Mutations in a minibinder against the ribonuclease P protein component

The binder covers a surface of the Bacteroidota ribonuclease P protein component where a helix, several strands and adjoining loops present hydrophobic side chains among many lysines and arginines.

Target sequence: MWIEKTIPIKMNKVSTLNRLKGKELIDALFRKGTVRRSKHLLLKVLEAKESETVLYVGVSVPKRNFKRAVDRNKIKRQLRIALKNAEENIPFSGACMLIYTGRKHPLTSELVEGVKELFGQSNSVD

Starting binder, 68 residues: SPSEEREARILEALNRASAEIFAAIRRKGGTANVGGITVTYNPDDLESLIEAAIAVIMRLARRLDEAQ

Predicted complex (target, then binder):
Amino acid sequence: MWIEKTIPIKMNKVSTLNRLKGKELIDALFRKGTVRRSKHLLLKVLEAKESETVLYVGVSVPKRNFKRAVDRNKIKRQLRIALKNAEENIPFSGACMLIYTGRKHPLTSELVEGVKELFGQSNSVD
Amino acid sequence: SPSEEREARILEALNRASAEIFAAIRRKGGTANVGGITVTYNPDDLESLIEAAIAVIMRLARRLDEAQ
């Protein structure tokens, strides 16, 4: 008697997006992670093993580009909306930080497109 | 394509700078210099450290983009 082994279909869907926090994880992200970028976005990514199902996400809007906290907080909210809209397309778990690099207030639709582009890129390892 | 290869080299340089700046700012101090870019930070404030690292990455990216 033999038993056929079925390989589970591994969904690359991230089941939850948690806030990135903790000095050690952020340190690892910047030391070991890889940079991806699009027109007005930059993403640092540290991928976890495929068995992990959580992505820890930070968002940042540099003070040098937006001096008022109100403006930075608005853009941070837009970034989180864009991440939520793209979450079903995220192909990895681990840690990342999404950085808005533009100098003008963005449209949320532009951020959604940029975030989807960033998550579709491969890591640069040259 | 040449433009894709150039972008890959830029991203690799940004990755190296990211690792270098975060190693530098883990030490005590309040100023670091990476790739000729000087940043000031509060070593006891994680958000300040993150802001400094991002500033180096963005300024280096701008410089590398302009170097073509």

Two binder helices form the interface. Every structure and binding outcome described here is computed rather than measured. Each mutant is made from, and compared with, the working design, meaning the best so far; its mutations are carried forward only where stated.

The first mutant combines R6K and F22V in helix 1. Binder Arg6 has no stable partner, while Phe22 lies against target Ile26, Asp27 and Phe30. The predicted grip is about as tight as before. Val22 touches target Phe30 and Arg31, suggesting that a smaller hydrophobic group suffices.

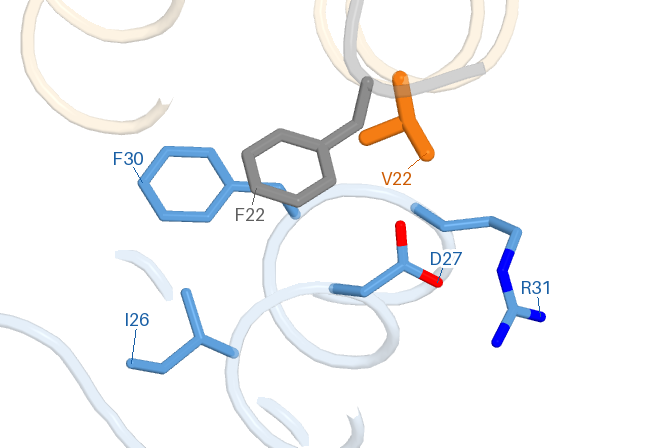
F22V beside target Ile26, Asp27, Phe30 and Arg31, with the old side chain gray, the new one orange and target residues blue. Dashes in these pictures mark polar contacts in a single prediction; the discussion ignores those that don't recur across predictions.

R62E reverses the charge of a helix 2 arginine that makes no lasting target contact. One would expect this mutant to bind about as tightly as the working design. Glu62 forms a salt bridge with target Arg64, perhaps too exposed to water to add much.

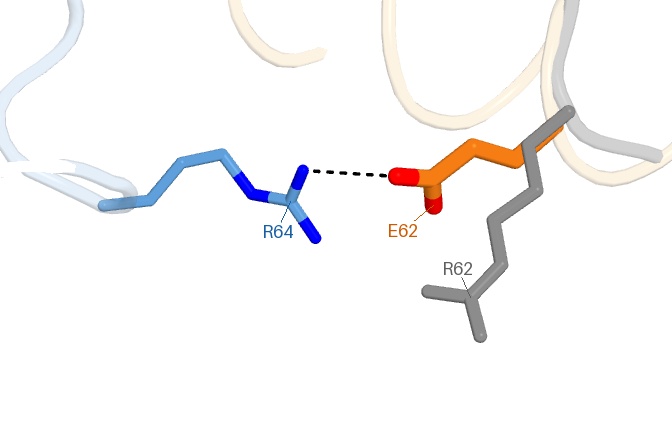
R62E beside target Arg64.

I57M replaces a helix 2 isoleucine resting on target Phe30 and Leu42. Introducing it raises predicted affinity, and the mutant becomes the working design. Met57 keeps only the Leu42 contact, but binder Ile50 now reaches target Phe30 and binder Asn15 hydrogen-bonds to target Lys44. The flexible, unbranched methionine may let the helices settle better.

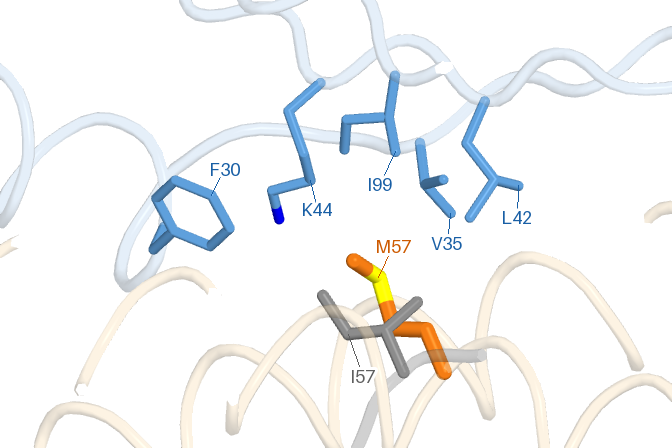
I57M among target Phe30, Leu42 and Lys44.

E7D shortens the helix 1 glutamate paired with target Arg37, while E51Y replaces a helix 2 glutamate that touches target Pro62 and hydrogen-bonds to the Lys63 backbone. According to the structural model, the pair greatly decreases binding. The binder cannot be placed reliably, so contacts offer no explanation and neither mutation can be singled out.

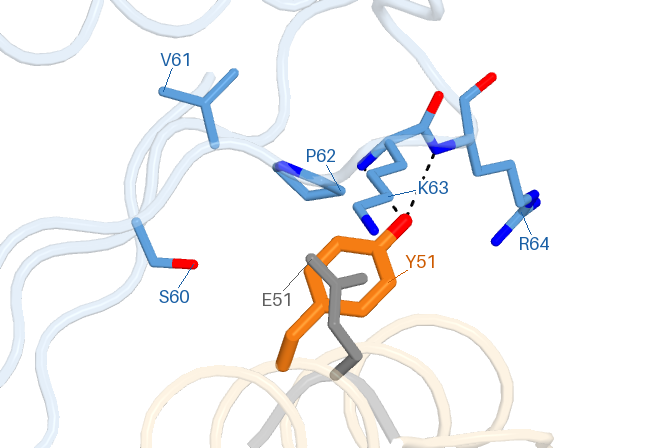
E51Y beside target Pro62, Lys63 and Arg64.

N15Q lengthens a helix 1 asparagine that touches target Thr34 and hydrogen-bonds to Lys44 and the Gly33 backbone; A55D replaces a helix 2 alanine grazing target Arg64. With both, the modelled association seems to improve, and they join I57M in the working design. Gln15 retains only the Thr34 contact, whereas Asp55 lies against target Arg64 in a salt bridge. That charge pairing plausibly helps, although this mutant does not isolate it.

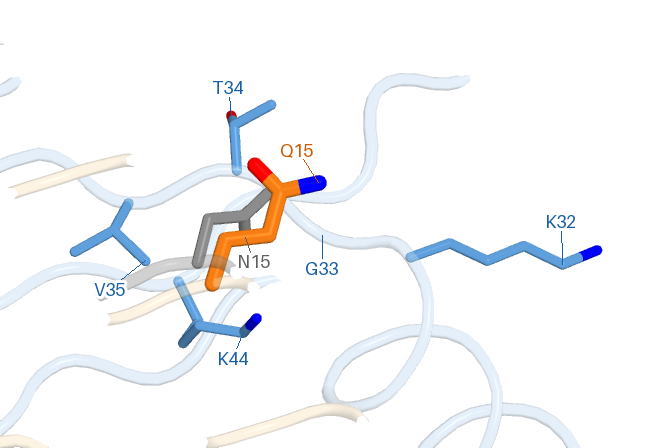
N15Q near target Gly33, Thr34 and Lys44.

Q15T puts a short hydroxyl-bearing residue in place of the glutamine on target Thr34. The complex is predicted to stay about as stable as before. Thr15 keeps that contact and adds hydrogen bonds to target Val35 and Lys44, possibly offset by those that binder Ser18 and Ala19 lose to the target Phe30 backbone.

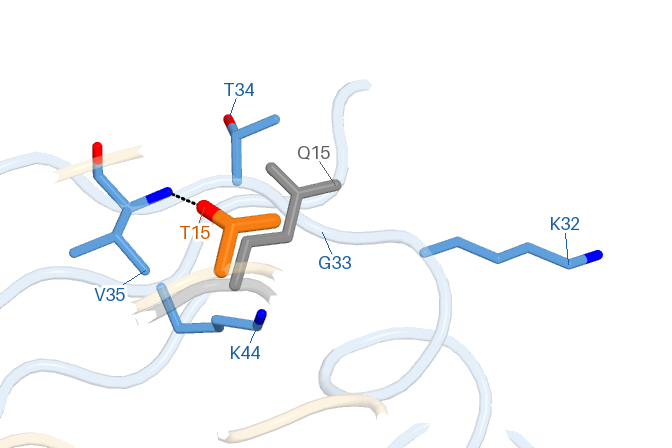
Q15T near target Thr34, Val35 and Lys44.

Q15T is next paired with A53V, which enlarges a helix 2 alanine sitting on target Phe30. The predicted grip is far looser. Val53 still meets Phe30, but binder Ala19 and Ile54 lose hold of it. Since Q15T alone is tolerated, the valine probably crowds a close fit.

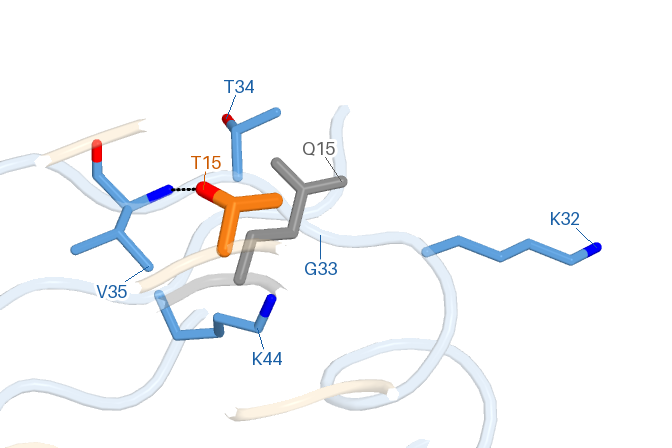
Q15T, in the mutant with A53V, near target Thr34 and Val35.

A61V enlarges a helix 2 alanine that just brushes target Arg37. One would expect this mutant to bind much more weakly than the working design. Val61 gains no further contact, while binder Asp55 and Met58 lose packing against the target loop bearing Arg64. The branched side chain may disturb how helix 2 sits.

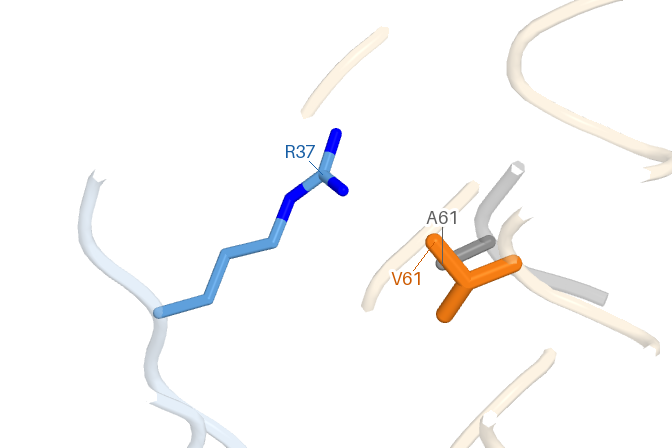
A61V beside target Arg37.

Q15W substitutes a large aromatic residue for the glutamine against target Thr34. Introducing it sharply lowers predicted affinity. Trp15 reaches the hydrophobic patch around target Phe30, Leu42, Met97 and Ile99, and the binder shifts, breaking the salt bridge from its Glu7 to target Arg37. Burying the ring apparently costs the original alignment.

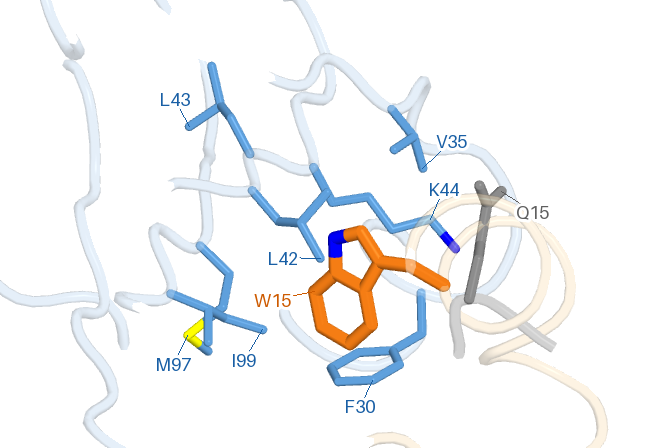
Q15W among target Phe30, Leu42, Met97 and Ile99, with the old binder laid onto the new pose.

L14Y and R26H alter two helix 1 residues, a leucine touching target Val35 and an arginine near the like-charged target Arg31. In the structural model, binding decreases greatly. Tyr14 extends to target Leu42, His26 has no stable partner, and binder Ala19 loses its backbone hydrogen bond to target Phe30. Tyrosine's bulk may be responsible, but the mutations are not separated.

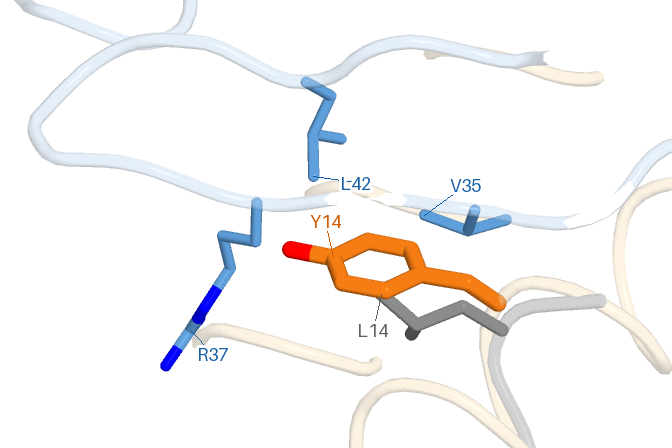
L14Y near target Val35, Arg37 and Leu42.

E7I makes the glutamate paired with target Arg37 hydrophobic. With it, the computed association seems to deteriorate severely. Ile7 makes no lasting target contact, which points to the lost salt bridge as an important anchor.

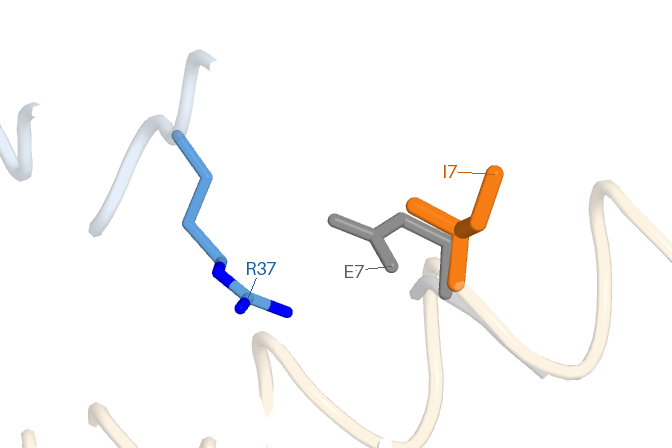
E7I beside target Arg37.

A23E changes a helix 1 alanine with no regular partner, and M58V shortens a helix 2 methionine spanning target Pro62, Arg64, Asn65 and Thr101. The modelled complex remains about as strong. Glu23 forms a salt bridge with target Arg31, while Val58 only skims the surface; a gain and a loss may cancel.

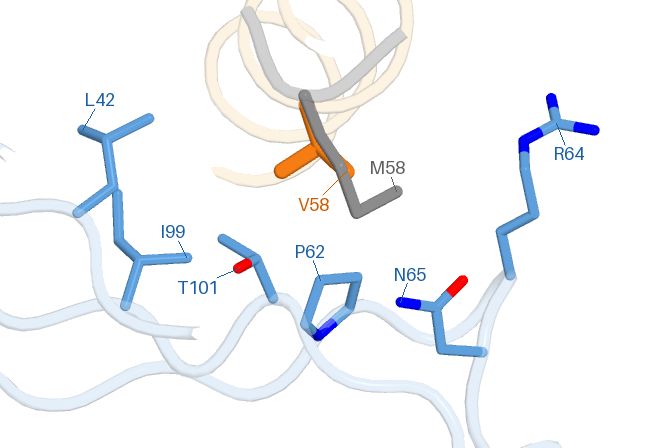
M58V near target Pro62, Arg64, Asn65 and Thr101.

R62N removes a binder positive charge close to target Arg103. The predicted grip is essentially unchanged. Asn62 only grazes that arginine; taken with R62E, this suggests that charge here matters little.

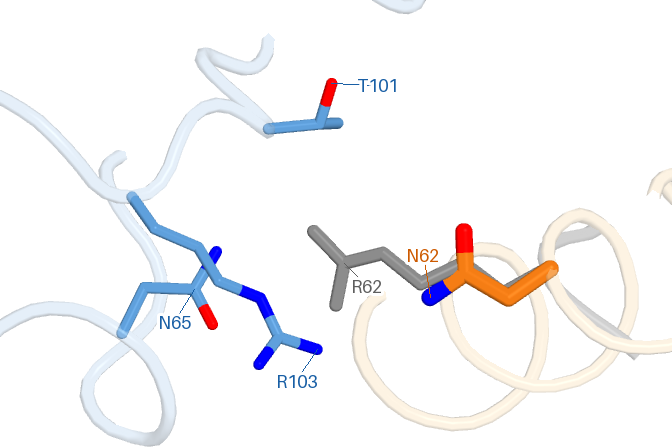
R62N near target Asn65, Thr101 and Arg103.

Q15T, beside target Thr34, is combined with F22W, which enlarges the ring lying across target Ile26, Asp27, Phe30 and Arg31. Binding is expected to be about as tight as in the working design. Thr15 again bonds to the target Val35 backbone. Trp22 hydrogen-bonds to target Asp27 and, like valine, keeps Phe30, which may be the main requirement here.

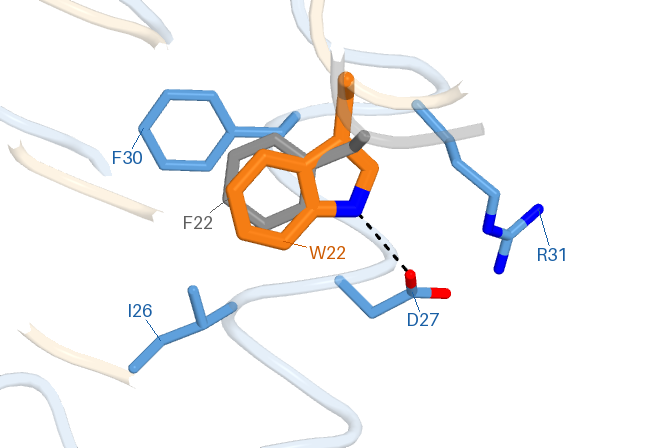
F22W beside target Ile26, Asp27, Phe30 and Arg31.

E7Q and A61F change the glutamate paired with target Arg37 and the alanine brushing it. Introducing them greatly lowers predicted affinity. Gln7 hydrogen-bonds to the arginine and Phe61 leans on it, but the charge pairing is gone. Given E7I and A61V, either lost charge or added bulk could be responsible.

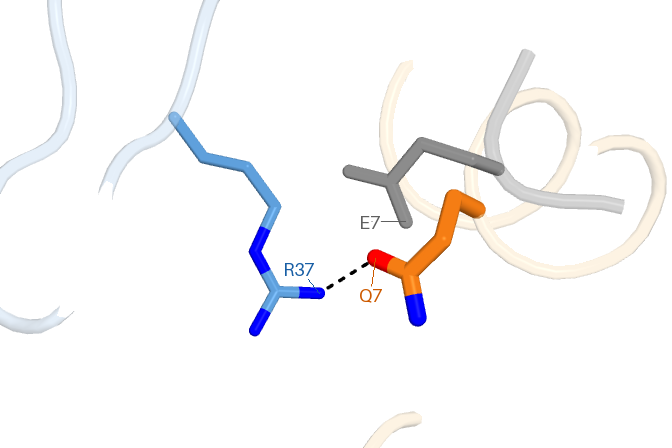
E7Q beside target Arg37.

L11A trims a helix 1 leucine covering target Val35 and Arg37, while R59W replaces a helix 2 arginine alongside target Arg64. According to the model, binding falls steeply. Ala11 reaches only Val35, and Trp59 finds no stable partner. Lost packing at either site may outweigh any relief of charge repulsion.

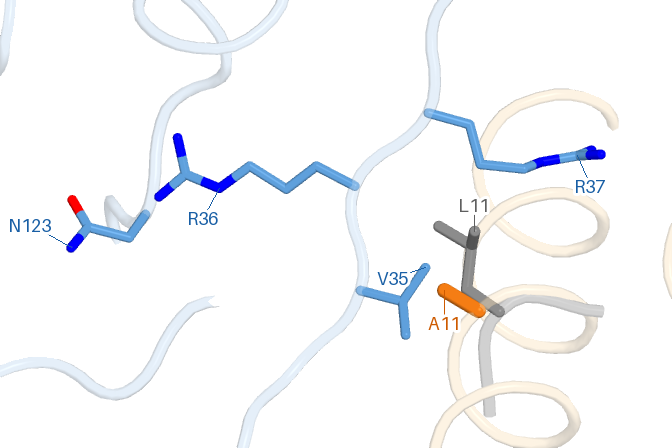
L11A near target Val35, Arg36 and Arg37.

Q15N restores asparagine beside target Thr34, and K28P changes a binder loop lysine with no steady contact. With both, the predicted association seems to hold. Asn15 regains its hydrogen bonds to target Gly33 and Lys44, while Pro28 stays unengaged. Unless the proline masks a loss, A55D is the likelier source of the earlier joint gain.

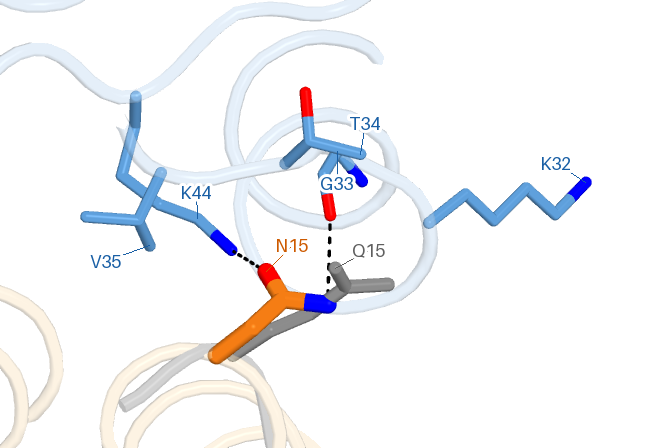
Q15N near target Gly33, Thr34, Val35 and Lys44.

I10E replaces a helix 1 isoleucine at the fringe of target Arg37, and Q15M the glutamine on target Thr34. Owing to this pair, the modelled complex weakens greatly. Met15 touches target Thr34 and Val35, while Glu10 takes over the Arg37 salt bridge from binder Glu7. The replacement bridge may be a poor substitute, though methionine could also contribute.

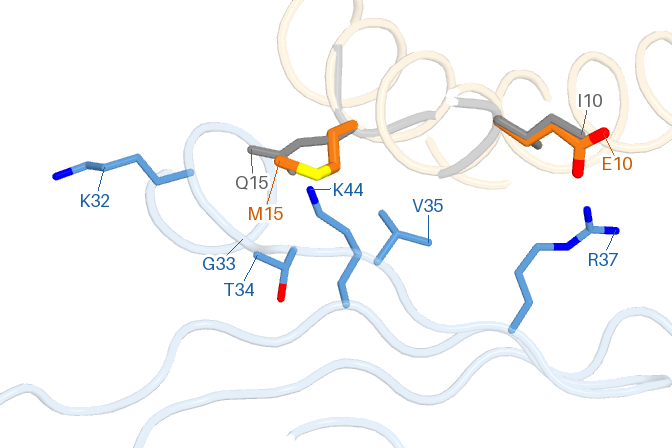
Q15M and I10E near target Thr34, Val35 and Arg37.

L11Y enlarges the leucine over target Val35 and Arg37, and M58L replaces the methionine spanning target Pro62, Arg64, Asn65 and Thr101. The predicted grip is much looser. Tyr11 hydrogen-bonds to the Arg37 backbone but leaves Val35, and Leu58 keeps only Pro62 and Thr101. Since M58V is tolerated alongside A23E, suspicion falls tentatively on the tyrosine.

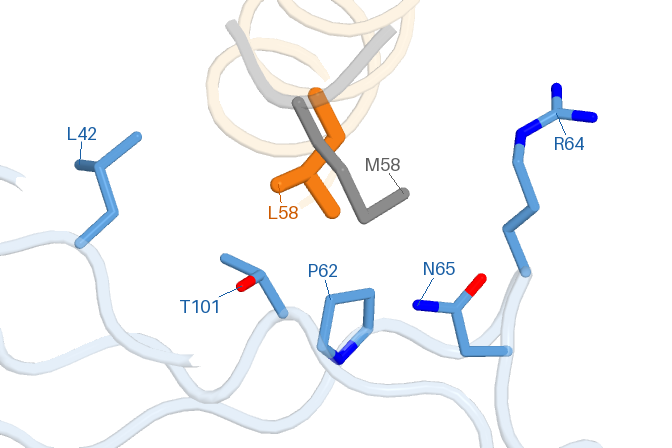
M58L near target Pro62, Arg64, Asn65 and Thr101.

The best design overall carries N15Q, A55D and I57M. It is predicted to bind far better than the starting binder, with a confidently modelled interface.

Final binder: SPSEEREARILEALQRASAEIFAAIRRKGGTANVGGITVTYNPDDLESLIEAAIDVMMRLARRLDEAQ

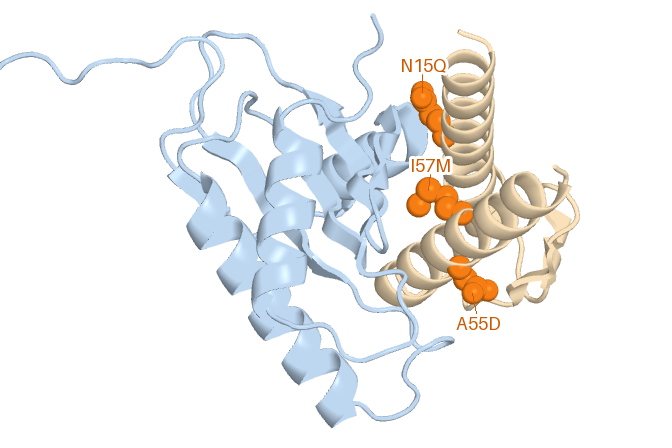
The final complex, with the target pale blue, the binder pale orange and side chains that differ from the start as orange spheres.

The predictions favor a binder that surrounds target Phe30 with hydrophobic side chains at positions 22, 50, 53 and 54, and places acids opposite the target's arginines: binder Glu7 and Asp65 against Arg37, and binder Asp55 against Arg64. Of these acids, Glu7 has the most direct support, and Asp65 is untested. On the binder, the predictions also favor methionine at 57, leucines at 11 and 14 over target Val35, and a modest polar residue at 15.

Binder positions 22 and 62 accept varied side chains, and an extra salt bridge does not by itself improve predicted binding. The changes to avoid are removing the charge at 7, enlarging the alanines at 53 and 61, and placing tryptophan at 15. Evidence from paired mutations also cautions against resizing the leucines at 11 and 14 or adding a competing acid at 10.